Designing a minibinder for an antibiotic biosynthesis monooxygenase family protein

How can a helical binder hold a surface of strands and loops that mixes nonpolar side chains, charges and exposed backbone? Nonpolar groups need a close fit, while polar groups need partners to replace the water they lose. That is the problem posed by this antibiotic biosynthesis monooxygenase family protein from Desulfobacteraceae. All structures and binding effects described here are computed, not measured.

Target sequence: MPVKVVIKRKFKNPDIPKISQMLVQARTNAMHEQGYISSETLRGCENPNEIVVLSMWEEKKDWDNFKDCSTRRELEAVFAEMLEAPAEAVVYRMGMGAP

Starting binder: SDDDDDIEEIRRQLKRVFKLKRKLVKNKGNPSAKEIKEFLRAARKLLKLLKKHKNEETDWVLEVLRAIVLQSQNPDFYREYQDILDEIDRARSQ

This is the structural model for those sequences.
Amino acid sequence: MPVKVVIKRKFKNPDIPKISQMLVQARTNAMHEQGYISSETLRGCENPNEIVVLSMWEEKKDWDNFKDCSTRRELEAVFAEMLEAPAEAVVYRMGMGAP
Amino acid sequence: SDDDDDIEEIRRQLKRVFKLKRKLVKNKGNPSAKEIKEFLRAARKLLKLLKKHKNEETDWVLEVLRAIVLQSQNPDFYREYQDILDEIDRARSQ
């Protein structure tokens, strides 16, 4: 079952060019993983320091594999230094049907 | 039930679309025309099922299918890809 992953990050003092470059790198890393489908970056209208990444994966296990890989963890560690609080990541099934 | 059978068929065809997409990516972005045509045929078969069996699963499967077709675009088949994307978008608006 395909999933959407919602990652919300609230940045302390955004260096937008640097954040954009890091988000492009994160997408590039994800694109090489089995089960990656797409991603989309959104910026808060009321709080532009809030950035949301929506990604779509063929299965939850494909996201779990990427989530825990060293390449992603290294980049997430750099993000963590820039955040007001830990990033919020939530995984949703597509649709309302039974698992 | 007929609804359960339709849902299972849609899921099976979606898995086939995933499999054929993986083949396109595996050729390091240089797939054969045969591979691209197989993928497009599978995508159109799934789209036909989704048009016939409109239910609560249809919307998210159309969204997934659209994303996969976009991911798999090839300049040598630009018209074919645009045609199916337009068909998907029309189905999503109904």

The 94-residue binder faces the target with helices 1 and 3. Every substitution is in the binder, and each variant is compared with the baseline, the best design so far. A variant is carried forward only if it is predicted to bind better.

What does valine in place of Ala91 do? Predicted binding is about the same. This position lies in helix 4, where neither side chain keeps contact with the target, so the added bulk has nothing to engage.

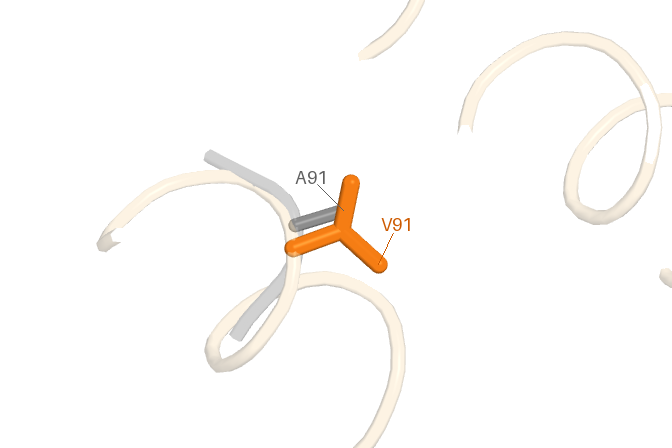
Valine in place of Ala91, with no target residue near enough to draw; close-ups show old side chains in gray, new ones in orange and target residues in blue. These views use one predicted model apiece and draw its polar contacts as dashes; the text counts only contacts that most of the models share.

How does phenylalanine in place of Leu14 fare? The variant is predicted to bind worse. Both side chains rest against the target's Pro2 from helix 1, and the binder's Arg11 gains contact with the target's Pro99. No lost contact explains the result, though the rigid ring may fit less comfortably than leucine.

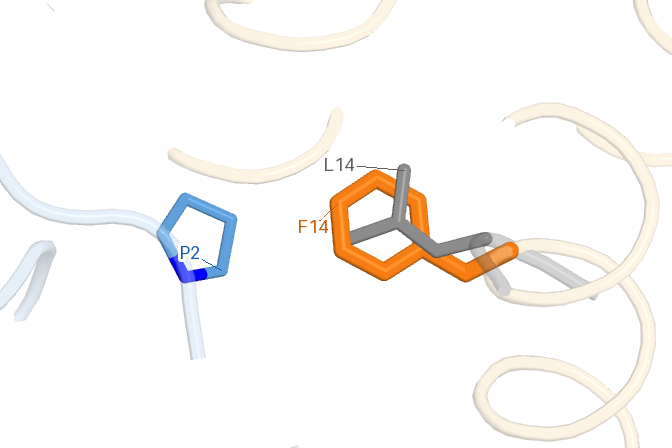
Phenylalanine in place of Leu14, beside the target's Pro2.

What about valine in place of Leu14, together with phenylalanine in place of Arg22? The pair is predicted to bind far worse. The shorter valine no longer reaches the target's Pro2. Farther along helix 1, Phe22 lies against the target's Gln34 but cannot replace arginine's salt bridge to Glu58. Either loss could contribute.

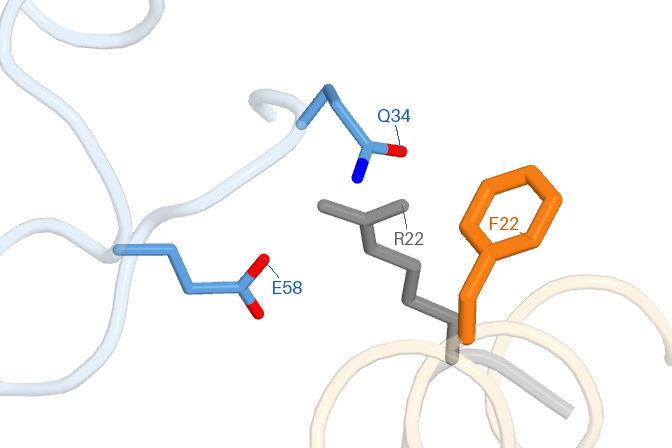
Phenylalanine in place of Arg22, with the target's Gln34 and Glu58.

What follows from glutamine in place of Glu63 and phenylalanine in place of Gln71, both in helix 3? Predicted binding hardly changes. Gln63 stays against the target's Met56 but lacks the salt bridge to Lys4. Phe71 trades a hydrogen bond to the target's Tyr36 backbone, and contact with Ile37, for packing against Tyr36. The lost interactions may be minor, or the new packing may offset them.

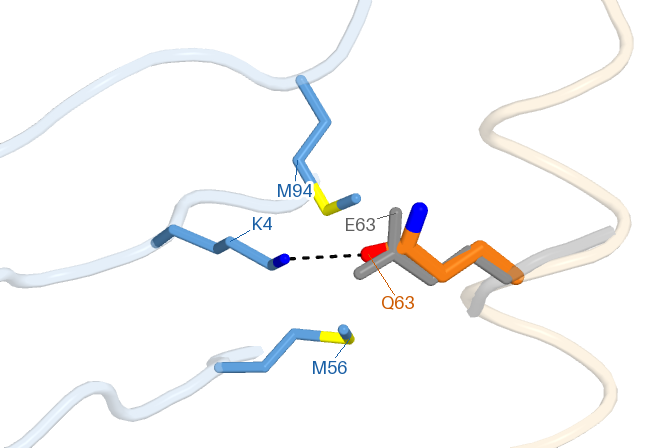
Glutamine in place of Glu63, with the target's Lys4, Met56 and Met94.

How does the binder respond to arginine in place of Glu57 and serine in place of Gln71? It is predicted to bind worse. Glu57, in helix 3, forms a hydrogen bond to the target's Gly97 backbone, whereas arginine only grazes that residue. Ser71 loses the bond to the target's Tyr36 and just brushes Ile37. The binder's Glu63 and Val64 gain contact with the target's Met94, apparently without compensating. The two substitutions' effects cannot be separated.

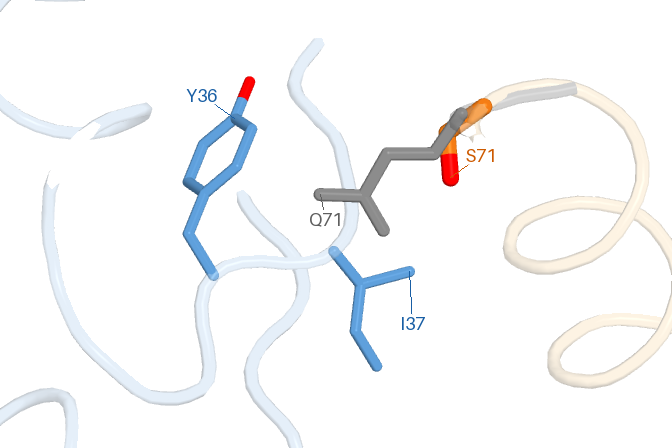
Serine in place of Gln71, with the target's Tyr36 and Ile37.

And arginine in place of Lys37, with asparagine in place of Gln71? Binding is predicted to stay about level. The binder's position 37, in helix 2, has no lasting target contact either way. Asn71 loses the bond to the target's Tyr36 and only skims Ile37 and Ser38, again suggesting that this hydrogen bond is dispensable.

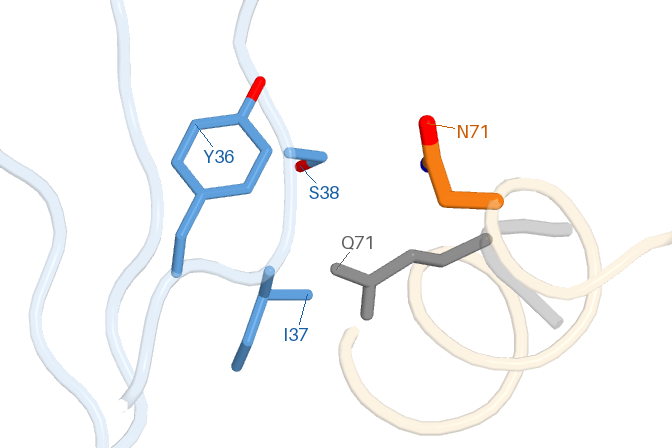
Asparagine in place of Gln71, with the target's Tyr36, Ile37 and Ser38.

What does phenylalanine in place of Arg22 do alone? This variant is predicted to bind worse. The salt bridge to the target's Glu58 disappears, and the ring finds no steady partner, so the positive charge probably matters. The drop is smaller than when Val14 accompanies it, implying that shortening Leu14 has its own cost.

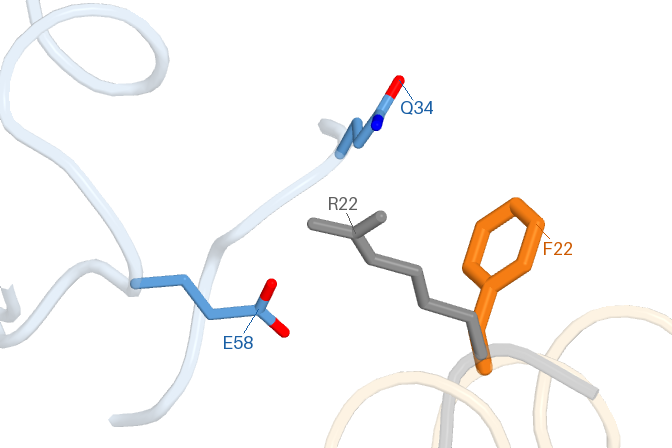
Phenylalanine in place of Arg22, shown with the target's Gln34 and Glu58.

What happens with isoleucine in place of Trp60? The prediction is for worse binding. From helix 3, tryptophan's broad ring spans the target's Met1, Pro2, Met94 and Gly95, while isoleucine keeps only Met94 and Gly95. Contacts shift along the helix too: Glu63 leaves the target's Met56, and Gln71 loses its hydrogen bond. A smaller nonpolar group seems unable to bridge both ends of the target chain.

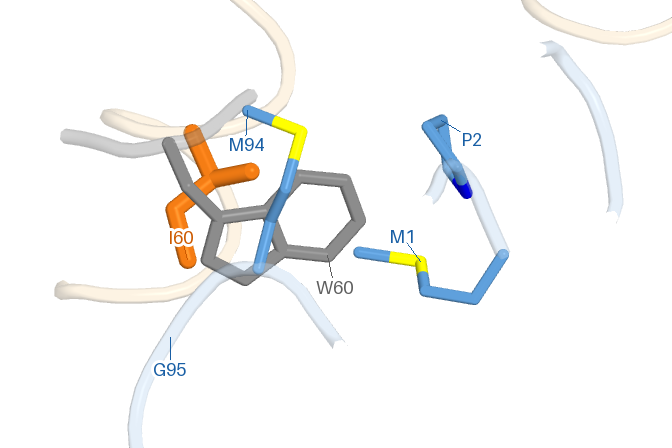
Isoleucine in place of Trp60, with the target's Met1, Pro2, Met94 and Gly95.

What comes of tyrosine in place of Ile7 and alanine in place of Pro31? The variant is predicted to bind better and becomes the baseline. Unlike isoleucine, Tyr7 reaches from helix 1 to the target's Pro99, and aromatic rings often pack well against proline. The binder's Thr58 and Trp60 also meet Pro99, and Val64 meets the target's Met94. Position 31, in a loop, stays clear of the target. Tyrosine is the more obvious explanation, but the pair does not isolate it.

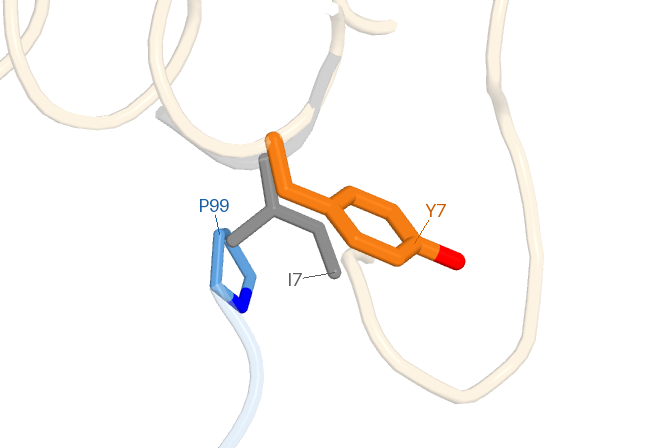
Tyrosine in place of Ile7, beside the target's Pro99.

Does lysine in place of Asp5 matter? Predicted binding is essentially unchanged. This charge reversal in helix 1 involves no steady target contact, and the binder's Thr58 slips away from the target's Pro99 at no evident cost.

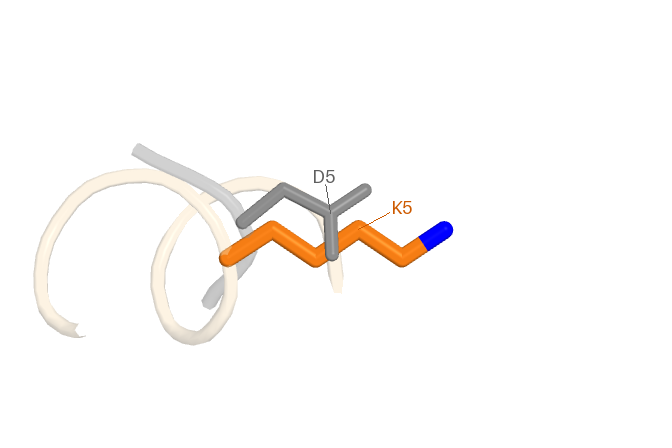
Lysine in place of Asp5, with no target residue close enough to draw.

What is the effect of methionine in place of Lys21? The binder is predicted to bind far worse. From helix 1, lysine's amino group donates a hydrogen bond to the target's Tyr36 backbone and forms a salt bridge with Glu58. Methionine has similar reach but can do neither, and only brushes Tyr36. The binder's Tyr7, Thr58 and Trp60 also lose the target's Pro99, although Phe18 gains Ile37.

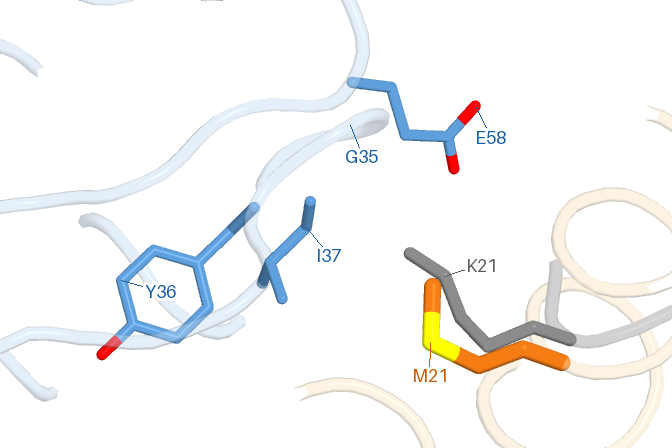
Methionine in place of Lys21, with the target's Gly35, Tyr36, Ile37 and Glu58.

How does valine in place of Ile68 compare? It is predicted to bind better, and the baseline now includes it. Both residues pack from helix 3 against the target's Ile37. With valine, the binder's Phe18 also reaches Ile37, and Glu57 bonds to the target's Gly97 backbone, as in the starting design. Removing a carbon may let the helices settle closer.

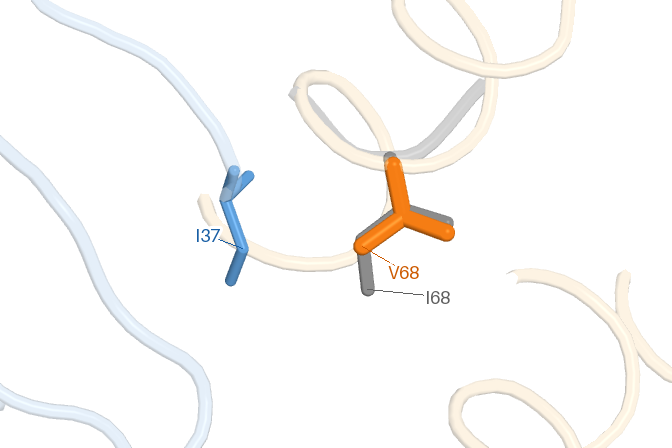
Valine in place of Ile68, beside the target's Ile37.

What about valine in place of Glu57? Predicted binding is better, so this variant becomes the baseline. Valine gives up the hydrogen bond to the target's Gly97 and instead packs against Gly97 and Pro99. The binder's neighboring Glu56 now lies against the target's Gly95 and Met96 and bonds to the Met96 backbone. A compact nonpolar group seems to suit this tail better than a long charged one.

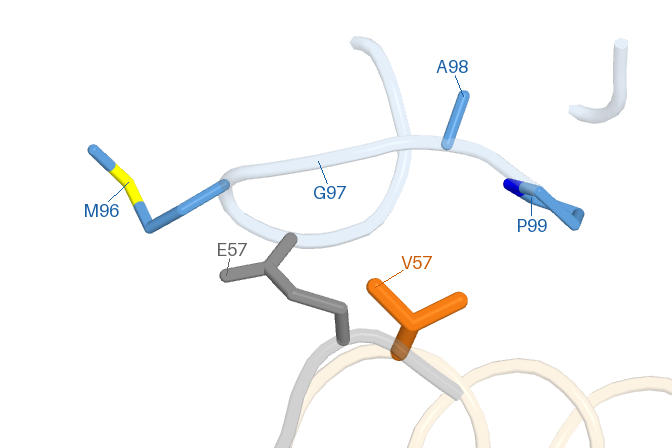
Valine in place of Glu57, with the target's Met96, Gly97, Ala98 and Pro99.

How does valine in place of Lys21 fare? It is predicted to bind far worse. Valine makes only glancing contact with the target's Glu58, losing both the salt bridge and the bond to Tyr36. Long and short nonpolar replacements thus share an outcome, which points to the charged amino group as the important feature.

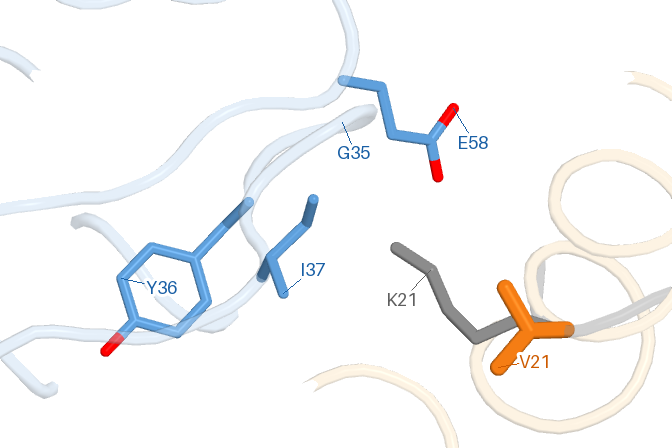
Valine in place of Lys21, with the target's Gly35, Tyr36, Ile37 and Glu58.

What does alanine in place of Arg11 change? Predicted binding stays much the same. In this baseline, Arg11 in helix 1 rests against the target's Pro99 and bonds to its backbone. Alanine keeps only the packing, so the hydrogen bond appears to add little.

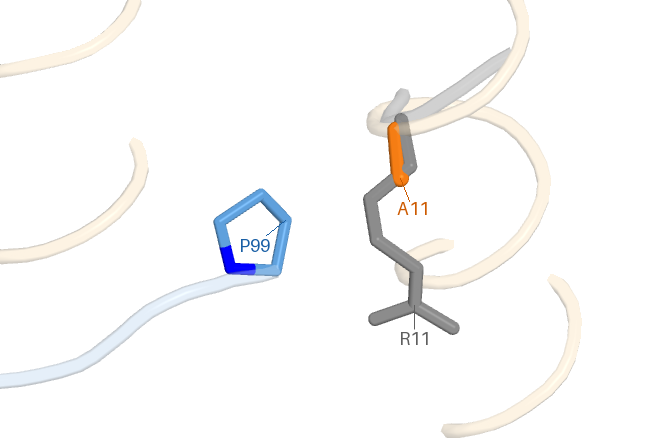
Alanine in place of Arg11, beside the target's Pro99.

And leucine in place of Asp3? This variant is predicted to bind better and is carried forward. Neither residue, near the start of helix 1, holds a target contact. Elsewhere, the binder's Trp60 gains the target's Ala98 and Val61 gains Pro99. The effect is presumably indirect, and the contacts do not reveal how it arises.

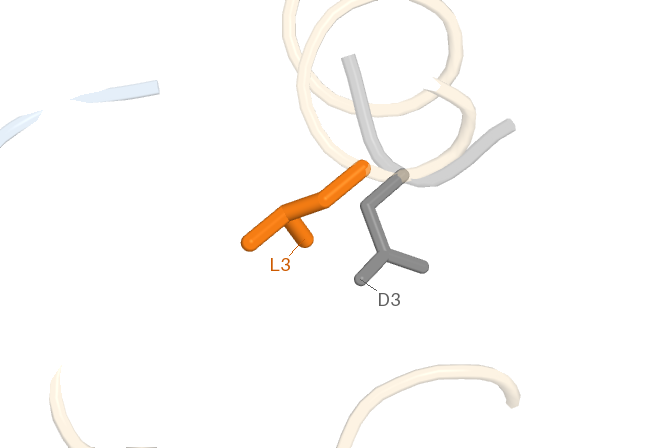
Leucine in place of Asp3, with no target residue within drawing range.

What happens with phenylalanine in place of Tyr7? Binding is predicted to be worse. Although only a hydroxyl is removed, the ring loses the target's Pro99. So does the binder's Val61, while Trp60 loses contact with the target's Ala98 and a hydrogen bond to the Met94 backbone. The hydroxyl may help position the ring, though it shows no hydrogen bond to the target.

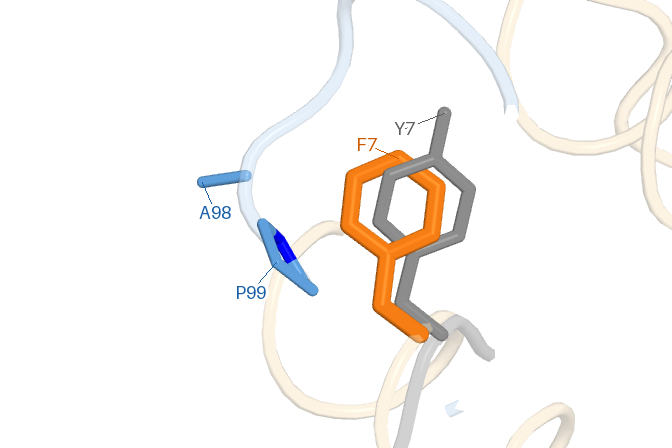
Phenylalanine in place of Tyr7, with the target's Ala98 and Pro99.

What does serine in place of Val57 do? The variant is predicted to bind worse. Valine sits against the target's Gly97, Ala98 and Pro99, whereas the smaller, polar serine only grazes Ala98 and Pro99. The binder's Glu56 and Trp60 lose their backbone bonds to the target's Met96 and Met94, respectively. Valine's nonpolar bulk probably steadies the tail for its neighbors.

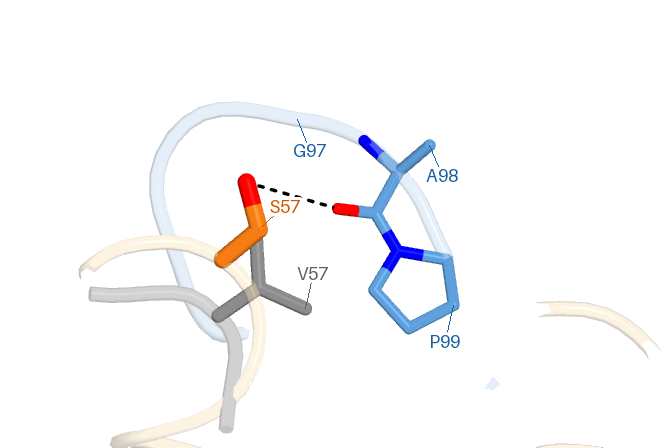
Serine in place of Val57, with the target's Gly97, Ala98 and Pro99.

The best design overall carries Leu3, Tyr7, Ala31, Val57 and Val68. It is predicted to bind far better than the starting binder, and its interface is modelled with confidence.

Final binder: SDLDDDYEEIRRQLKRVFKLKRKLVKNKGNASAKEIKEFLRAARKLLKLLKKHKNEVTDWVLEVLRAVVLQSQNPDFYREYQDILDEIDRARSQ

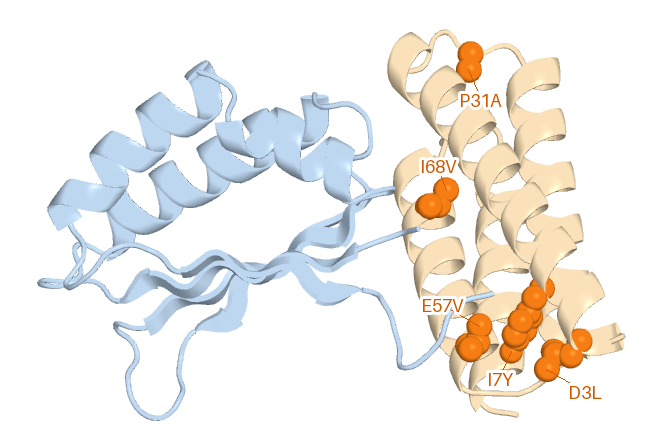
The final complex, with the target in pale blue, the binder in pale orange and side chains that differ from the start as orange spheres.

For this target, the predictions favor positive charge at binder positions 21 and 22, facing the target's Glu58, with Lys21 also bonding to the Tyr36 backbone. They favor leucine at 14 against the target's Pro2, a broad tryptophan at 60 spanning both chain ends, and valine rather than isoleucine at 68 against Ile37. Along the target's tail from Gly97 to Pro99, they favor valine at 57 and tyrosine at 7, with Leu3 apparently helping indirectly.

They argue against nonpolar replacements at 21 or 22, a larger or smaller residue at 14, shrinking Trp60, removing the Tyr7 hydroxyl, and serine or glutamate at 57. The polar contacts of binder positions 11, 63 and 71 appear more negotiable, although 63 and 71 change only in paired substitutions.